# Mutational analysis of a nanobody against the ribonuclease P protein

The target is the ribonuclease P protein component from Betaproteobacteria.

Target sequence: MPKSHRLRKANEFSSVIQFKCSASSEFLQIFAKPNNLAHSRLGLIVASKIEQLAAKRNRVKRLLRELFREQQRDLAGLDMVVRLRRPVIRDDSSRMIDEARALMLQLQRCCG

Starting nanobody sequence: EVQLVESGGGLVQAGGSLRLSCVASGITISDNWMAWYRQPPGNERDWVATIFKENTYYADSVKGRFTVSRDNAKNTLYLQMNSLEPEDTATYYCWDGRNSIWGQGTLVTVSS

All structures and changes in binding described here are computational predictions, unconfirmed by measurement.

## The CDR1 and CDR3 loops

The first variant carries T28S in CDR1 (both chains are numbered sequentially), and it ranks better than the starting design. The mutation removes a methyl group and keeps the hydroxyl. Neither threonine nor serine makes a persistent contact with the target, so the contacts do not explain the gain. The variant becomes the current lead.

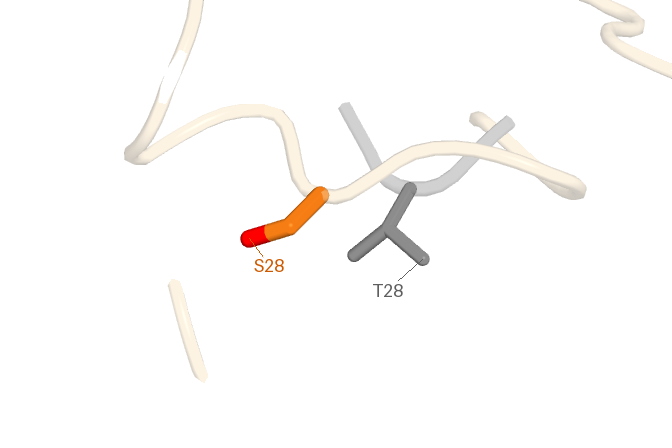
T28S, with no target residue near enough to draw; close-ups show the old side chain in gray, the new one in orange and target residues in blue. Dashes in these pictures mark polar contacts in a single prediction; the text counts only contacts that most of the models share.

With S100F in CDR3, predicted affinity falls sharply. The binder's Ser100 only grazes Ala102 on a target helix, and with phenylalanine in its place the complex cannot be modelled reliably. A large, rigid ring may need more room than this position offers. Serine stays in the current lead.

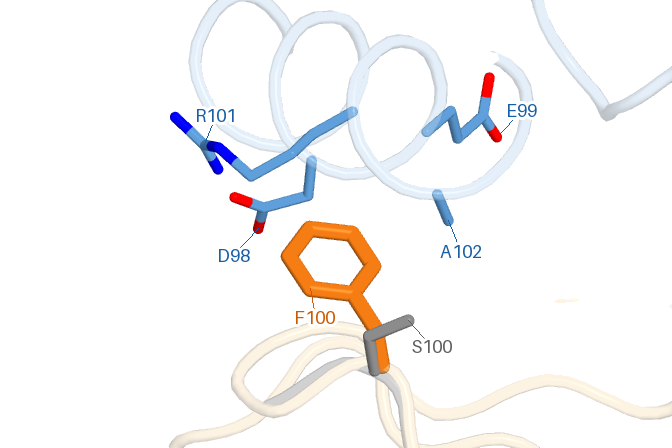
S100F overlaid on the earlier pose, with target Asp98, Glu99, Arg101 and Ala102.

The G97A variant, also in CDR3, ranks far worse than the current lead. Gly97 lies in marginal contact with the target's Asp98, whereas the alanine variant has no dependable placement on the target. Glycine fits tight spaces and adopts backbone angles that are unfavorable for other residues, and either property could matter here. The mutation is discarded.

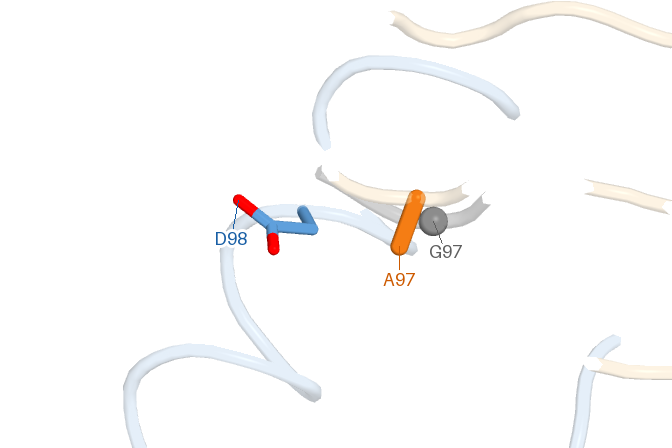
G97A superimposed on the earlier pose, beside target Asp98.

## The CDR2 loop

K53R exchanges one positive side chain for another, and predicted affinity falls steeply. The binder's Lys53 has no lasting partner on the target, yet arginine leaves the binding mode unresolved. Its guanidinium group is broader than the amine of lysine, but no identifiable contact accounts for the loss. Lys53 is retained.

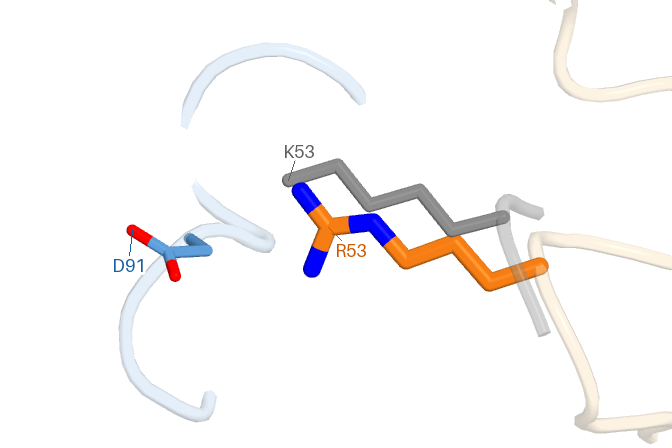
The K53R site, shown with target Asp91.

Y57F removes the hydroxyl from an aromatic ring, and the variant ranks far worse. In the current lead, Tyr57 rests against Glu26 in a target loop; with phenylalanine, no reliable complex emerges. A ring with a polar tip may suit this charged neighborhood better than a purely nonpolar one, although no specific hydrogen bond supports that reading. Tyrosine is kept.

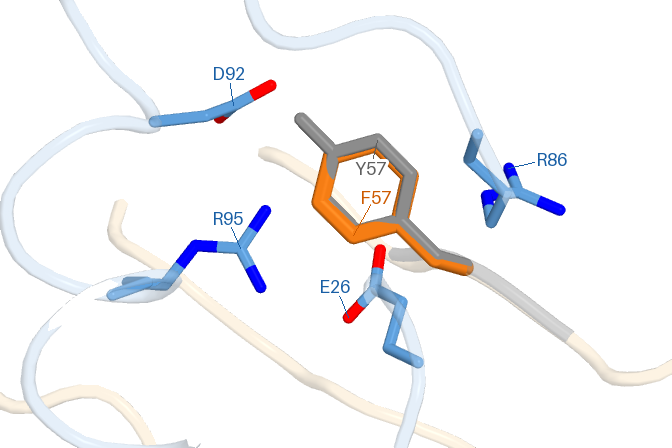
Y57F placed on the earlier pose, among target Glu26, Arg86, Asp92 and Arg95.

F52W enlarges an aromatic side chain, and predicted affinity rises. Both the original Phe52 and the new Trp52 lie against the target's helical Arg95, so the partner is unchanged. The broader, more electron-rich indole is generally a better surface for an arginine, and improved packing or cation–π attraction is a plausible explanation. The current lead is now T28S/F52W.

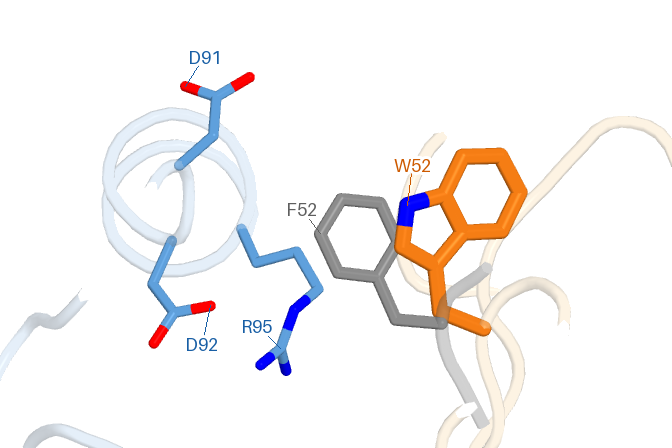
F52W with target Asp91, Asp92 and Arg95.

## The surface facing the target's helix and adjacent loops

G97A is tried again, now alongside Trp52, and ranks far worse than the current lead. As before, glycine just reaches the target's Asp98, and alanine leaves the complex without a well-defined arrangement. The same result in both backgrounds suggests a local requirement of CDR3, and Gly97 remains.

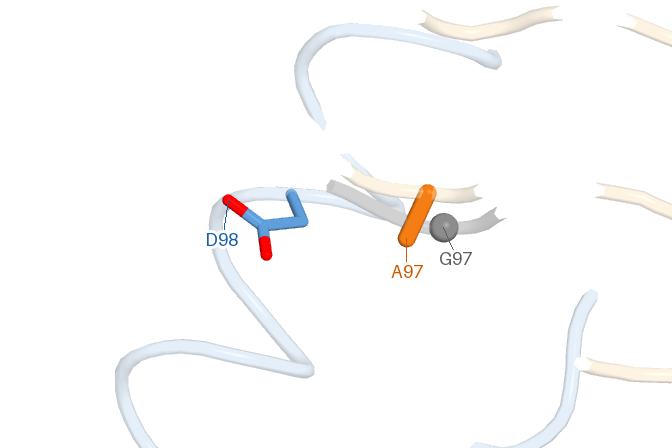
G97A in the Trp52 background, overlaid on the earlier pose near target Asp98.

W33E places an acid in CDR1, and predicted affinity falls by a wide margin. The binder's Trp33 lies across target Arg95, Asp98 and Glu99 and forms a hydrogen bond with Asp98. Glu33 still contacts Arg95 and makes a salt bridge with it, but also brings negative charge close to target Glu26, Asp98 and Glu99. Repulsion and the lost hydrogen bond probably outweigh the new ion pair.

The effects spread across the interface. The binder gains a backbone hydrogen bond from Trp47 to target Ser24, and its Tyr57 and Trp95 settle against target Glu26 and Asp98, respectively. It loses the hydrogen bonds from Glu44 to target Ser22 and from Thr50 to target Glu26, as well as the salt bridge from Asp46 to target Arg85. The mutation is not kept.

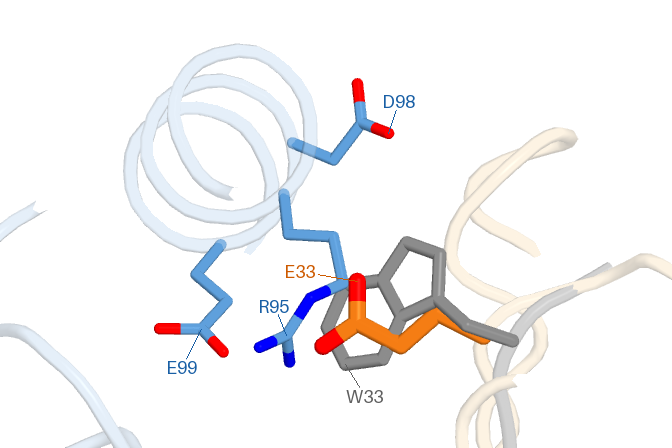
W33E beside target Arg95, Asp98 and Glu99.

The CDR2 variant T50H ranks far worse. Thr50 donates a hydrogen bond to the target's Glu26, whereas the histidine variant cannot be positioned with any certainty. Histidine can also form hydrogen bonds, but its bulkier ring probably cannot reproduce the geometry of the short threonine side chain. The current lead keeps Thr50.

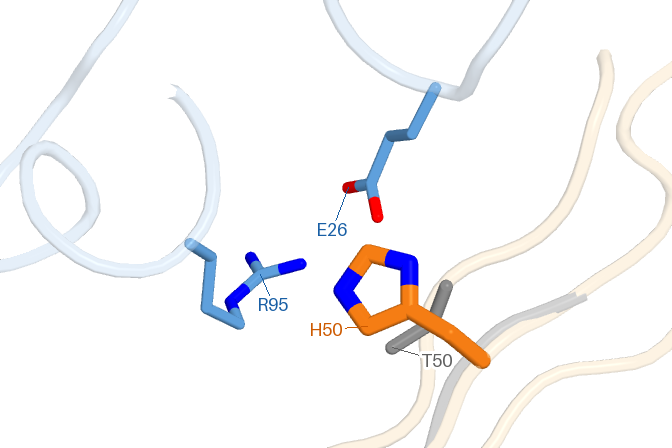
T50H superimposed on the earlier pose, with target Glu26 and Arg95.

When W95A reduces a CDR3 side chain to a methyl group, predicted affinity falls sharply. The binder's Trp95 covers Glu99 and Ala102 on the target helix, and without it no credible binding mode is found. Alanine presumably cannot fill the space or bury the surface that the indole does, and the variant is set aside.

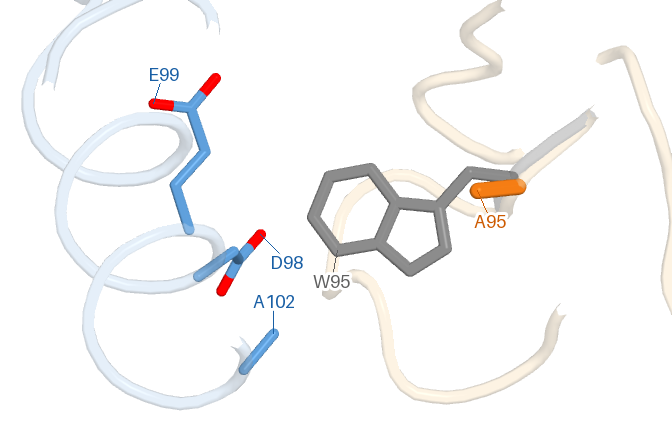
W95A mapped onto the earlier pose, facing target Asp98, Glu99 and Ala102.

A59P, at the far end of CDR2, ranks worse than the current lead. Neither alanine nor proline is in sustained contact with the target. Elsewhere, the binder's Tyr57 gains packing against target Glu26, while its Asp46 loses the salt bridge to target Arg85. Proline restricts the backbone and may disturb that pairing indirectly. Ala59 stays.

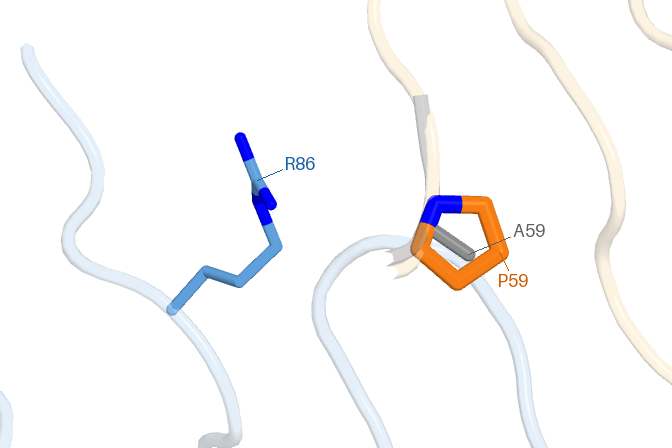
The A59P site, shown with target Arg86.

W95Y substitutes a smaller aromatic residue in CDR3, and predicted affinity falls steeply. The nanobody shifts on the target: where Trp95 meets target Glu99 and Ala102, Tyr95 instead lies against target Ala76 and hydrogen-bonds to its backbone. Together with the alanine result, this suggests that the original arrangement depends on the size and shape of the indole. Tryptophan is retained.

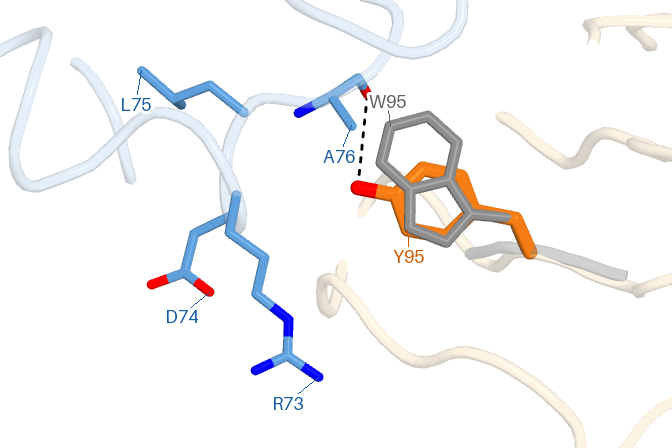
W95Y with the earlier binder overlaid on the new pose, near target Arg73, Asp74, Leu75 and Ala76.

## CDR1 and CDR2 around the target's Arg95

Y57F, repeated in the T28S/F52W background, ranks far worse. Here the binder's Tyr57 only brushes target Glu26 and Arg95, yet removing its hydroxyl again leaves the complex poorly defined. Such light contacts do not explain the size of the loss, although the result is consistent with a preference for a polar tip. The current lead is unchanged.

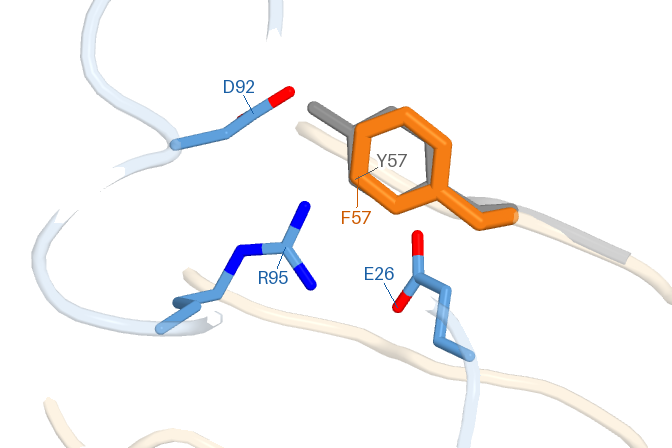
Y57F overlaid on the earlier pose, with target Glu26, Asp92 and Arg95.

With W33Y in CDR1, predicted affinity falls greatly. Trp33 combines packing along target Arg95, Asp98 and Glu99 with a hydrogen bond to Asp98, and the tyrosine variant yields no trustworthy model of the complex. An aromatic ring alone appears insufficient, perhaps because tyrosine holds its hydrogen-bond donor in a different place from the indole NH. The mutation is dropped.

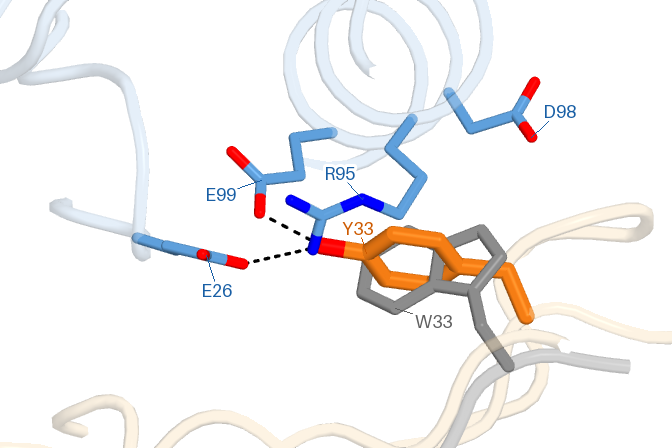
W33Y among target Glu26, Arg95, Asp98 and Glu99.

W33Q puts a neutral amide at the same position and ranks about level with the current lead. Gln33 preserves the contact with target Arg95 and the hydrogen bond to Asp98, though it gives up the packing against Asp98 and Glu99. The binder's Arg45 and Trp47 gain backbone hydrogen bonds to target Ser24, and Arg45 also meets target Gln106. Meanwhile, its Asp46 loses the salt bridge to target Arg85, and its Thr50 the hydrogen bond to target Glu26.

Glutamine is close to glutamate in shape, so the contrast with W33E suggests that a well-placed neutral donor matters more here than a ring, although the other contact changes may contribute. With no clear gain, the current lead keeps Trp33.

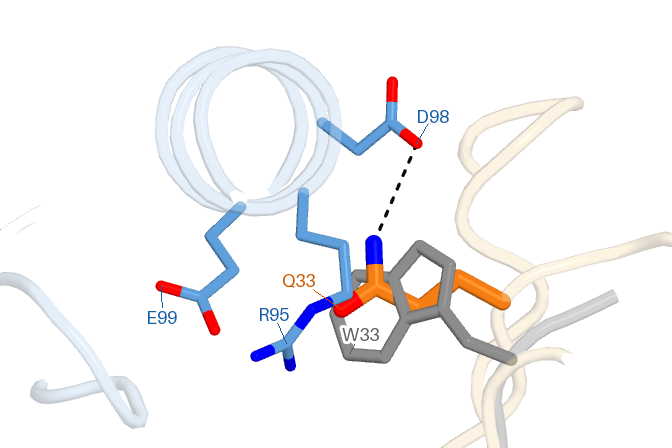
W33Q beside target Arg95, Asp98 and Glu99.

N55E adds a negative charge to CDR2, and the variant ranks far worse. The binder's Asn55 has no consistent contact with the target, and the glutamate variant gives no reliable pose for comparison. An effect on loop shape or electrostatics is possible, but the contacts leave the cause open. Asn55 is kept.

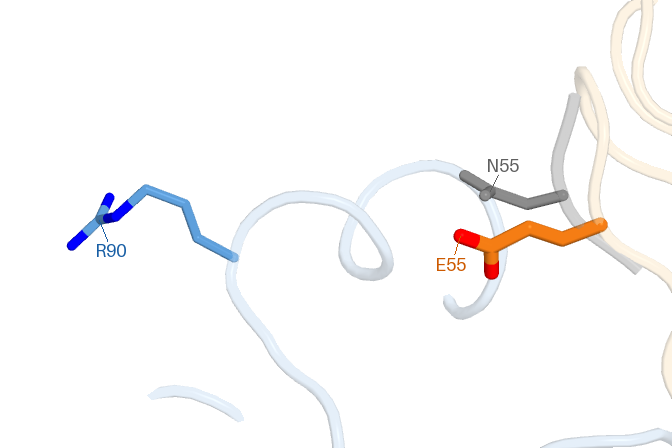
The N55E site, shown with target Arg90.

W33R introduces a positive charge into CDR1, and predicted affinity falls sharply. In place of the tryptophan's contacts with target Arg95, Asp98 and Glu99, there is no convincing bound arrangement. Arginine might in principle pair with the two acids, but it would also lie near the target's Arg95 and may be too long to reproduce the hydrogen bond. Neither charge tried suits this mixed patch, and Trp33 stays.

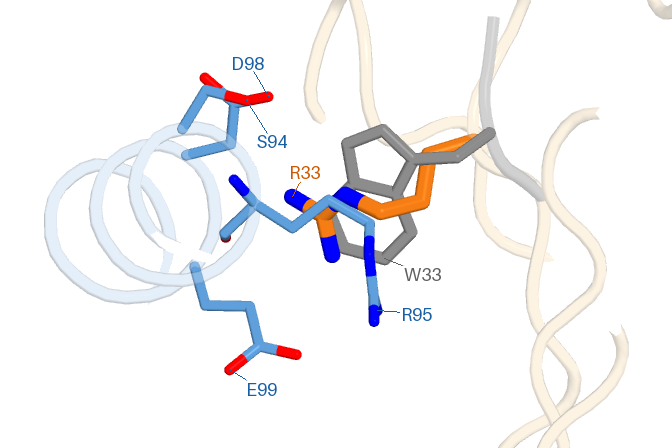
W33R placed on the earlier pose, with target Ser94, Arg95, Asp98 and Glu99.

## CDR3 along the target's helix

The G97Y variant ranks far worse than the current lead. Glycine makes only glancing contact with target Asp98, and with tyrosine the nanobody's position becomes uncertain. Both a methyl group and a large ring are thus disfavored, which supports the inference that this site needs the small size or backbone freedom of glycine. The mutation is not carried forward.

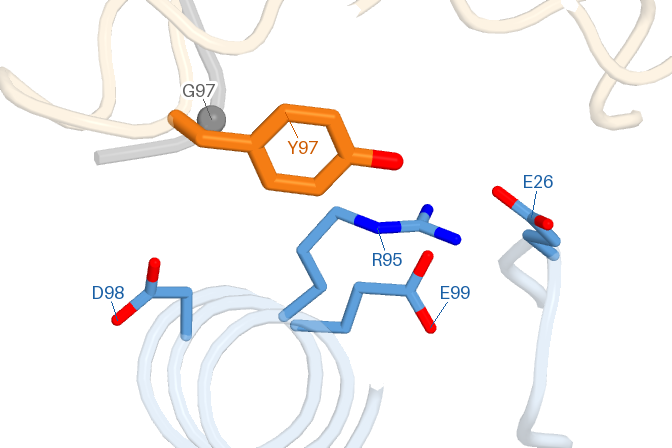
G97Y superimposed on the earlier pose, among target Glu26, Arg95, Asp98 and Glu99.

S100N replaces a hydroxyl with an amide, and predicted affinity rises. Whereas Ser100 scarcely reaches the target's Ala102, Asn100 sits against it. Given the phenylalanine result, a modest polar extension seems to close a small gap without crowding the helix. The mutation joins the current lead.

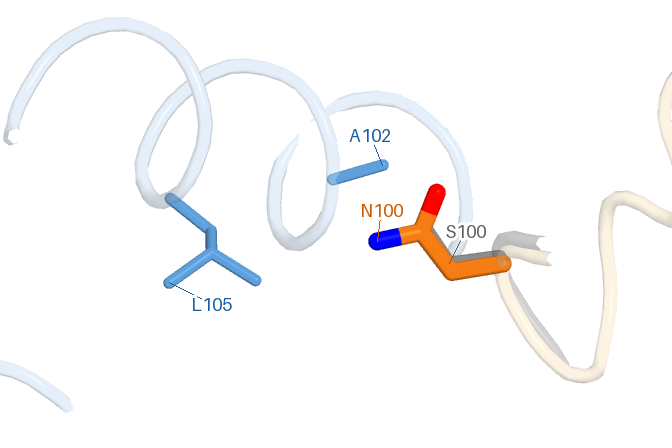
S100N beside target Ala102 and Leu105.

## The interface as a whole

The best design overall is T28S/F52W/S100N, which ranks far better than the starting nanobody and has a confidently predicted interface.

Final sequence: EVQLVESGGGLVQAGGSLRLSCVASGISISDNWMAWYRQPPGNERDWVATIWKENTYYADSVKGRFTVSRDNAKNTLYLQMNSLEPEDTATYYCWDGRNNIWGQGTLVTVSS

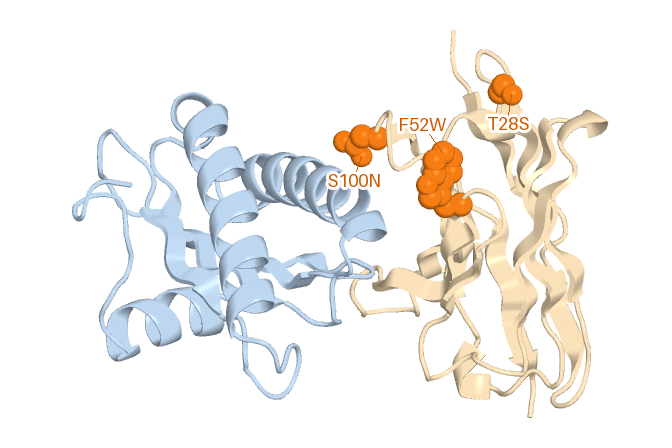
The final complex, with the target in pale blue, the binder in pale orange and the side chains changed by T28S/F52W/S100N as orange spheres.

The predictions favor a binder that covers the target helix from Arg95 to Ala102 with broad side chains. Binder position 33 calls for a neutral residue that can lie against target Arg95 and donate a hydrogen bond to Asp98, as tryptophan and glutamine do. The target's Arg95 also meets binder positions 52 and 57, where tryptophan and tyrosine, respectively, are preferred to phenylalanine. In CDR3, the favored residues are Trp95 over target Glu99 and Ala102, glycine at position 97, and a compact amide at position 100. The final model also pairs the binder's Arg98 with the target's Asp98 in a salt bridge.

Beside the helix, the short hydroxyl side chain of binder Thr50 suits target Glu26. The nanobody framework supplies the remaining contacts: Tyr37 meets target Ser25, Trp47 covers target Ser25, Glu26 and Arg86, Glu44 hydrogen-bonds to target Ser22, and Asp46 pairs with target Arg85. The binder's Lys63 lies near the like-charged target Arg86, a possible liability. None of these framework positions is varied, so their preferences remain untested.

The predictions argue against glutamate, arginine or tyrosine at binder position 33, smaller replacements for Trp95, a side chain at position 97, and bulky rings at positions 50 and 100. They also counsel care at positions with no stable target contact, where serine is favored at 28 but K53R, N55E and A59P all lower predicted affinity.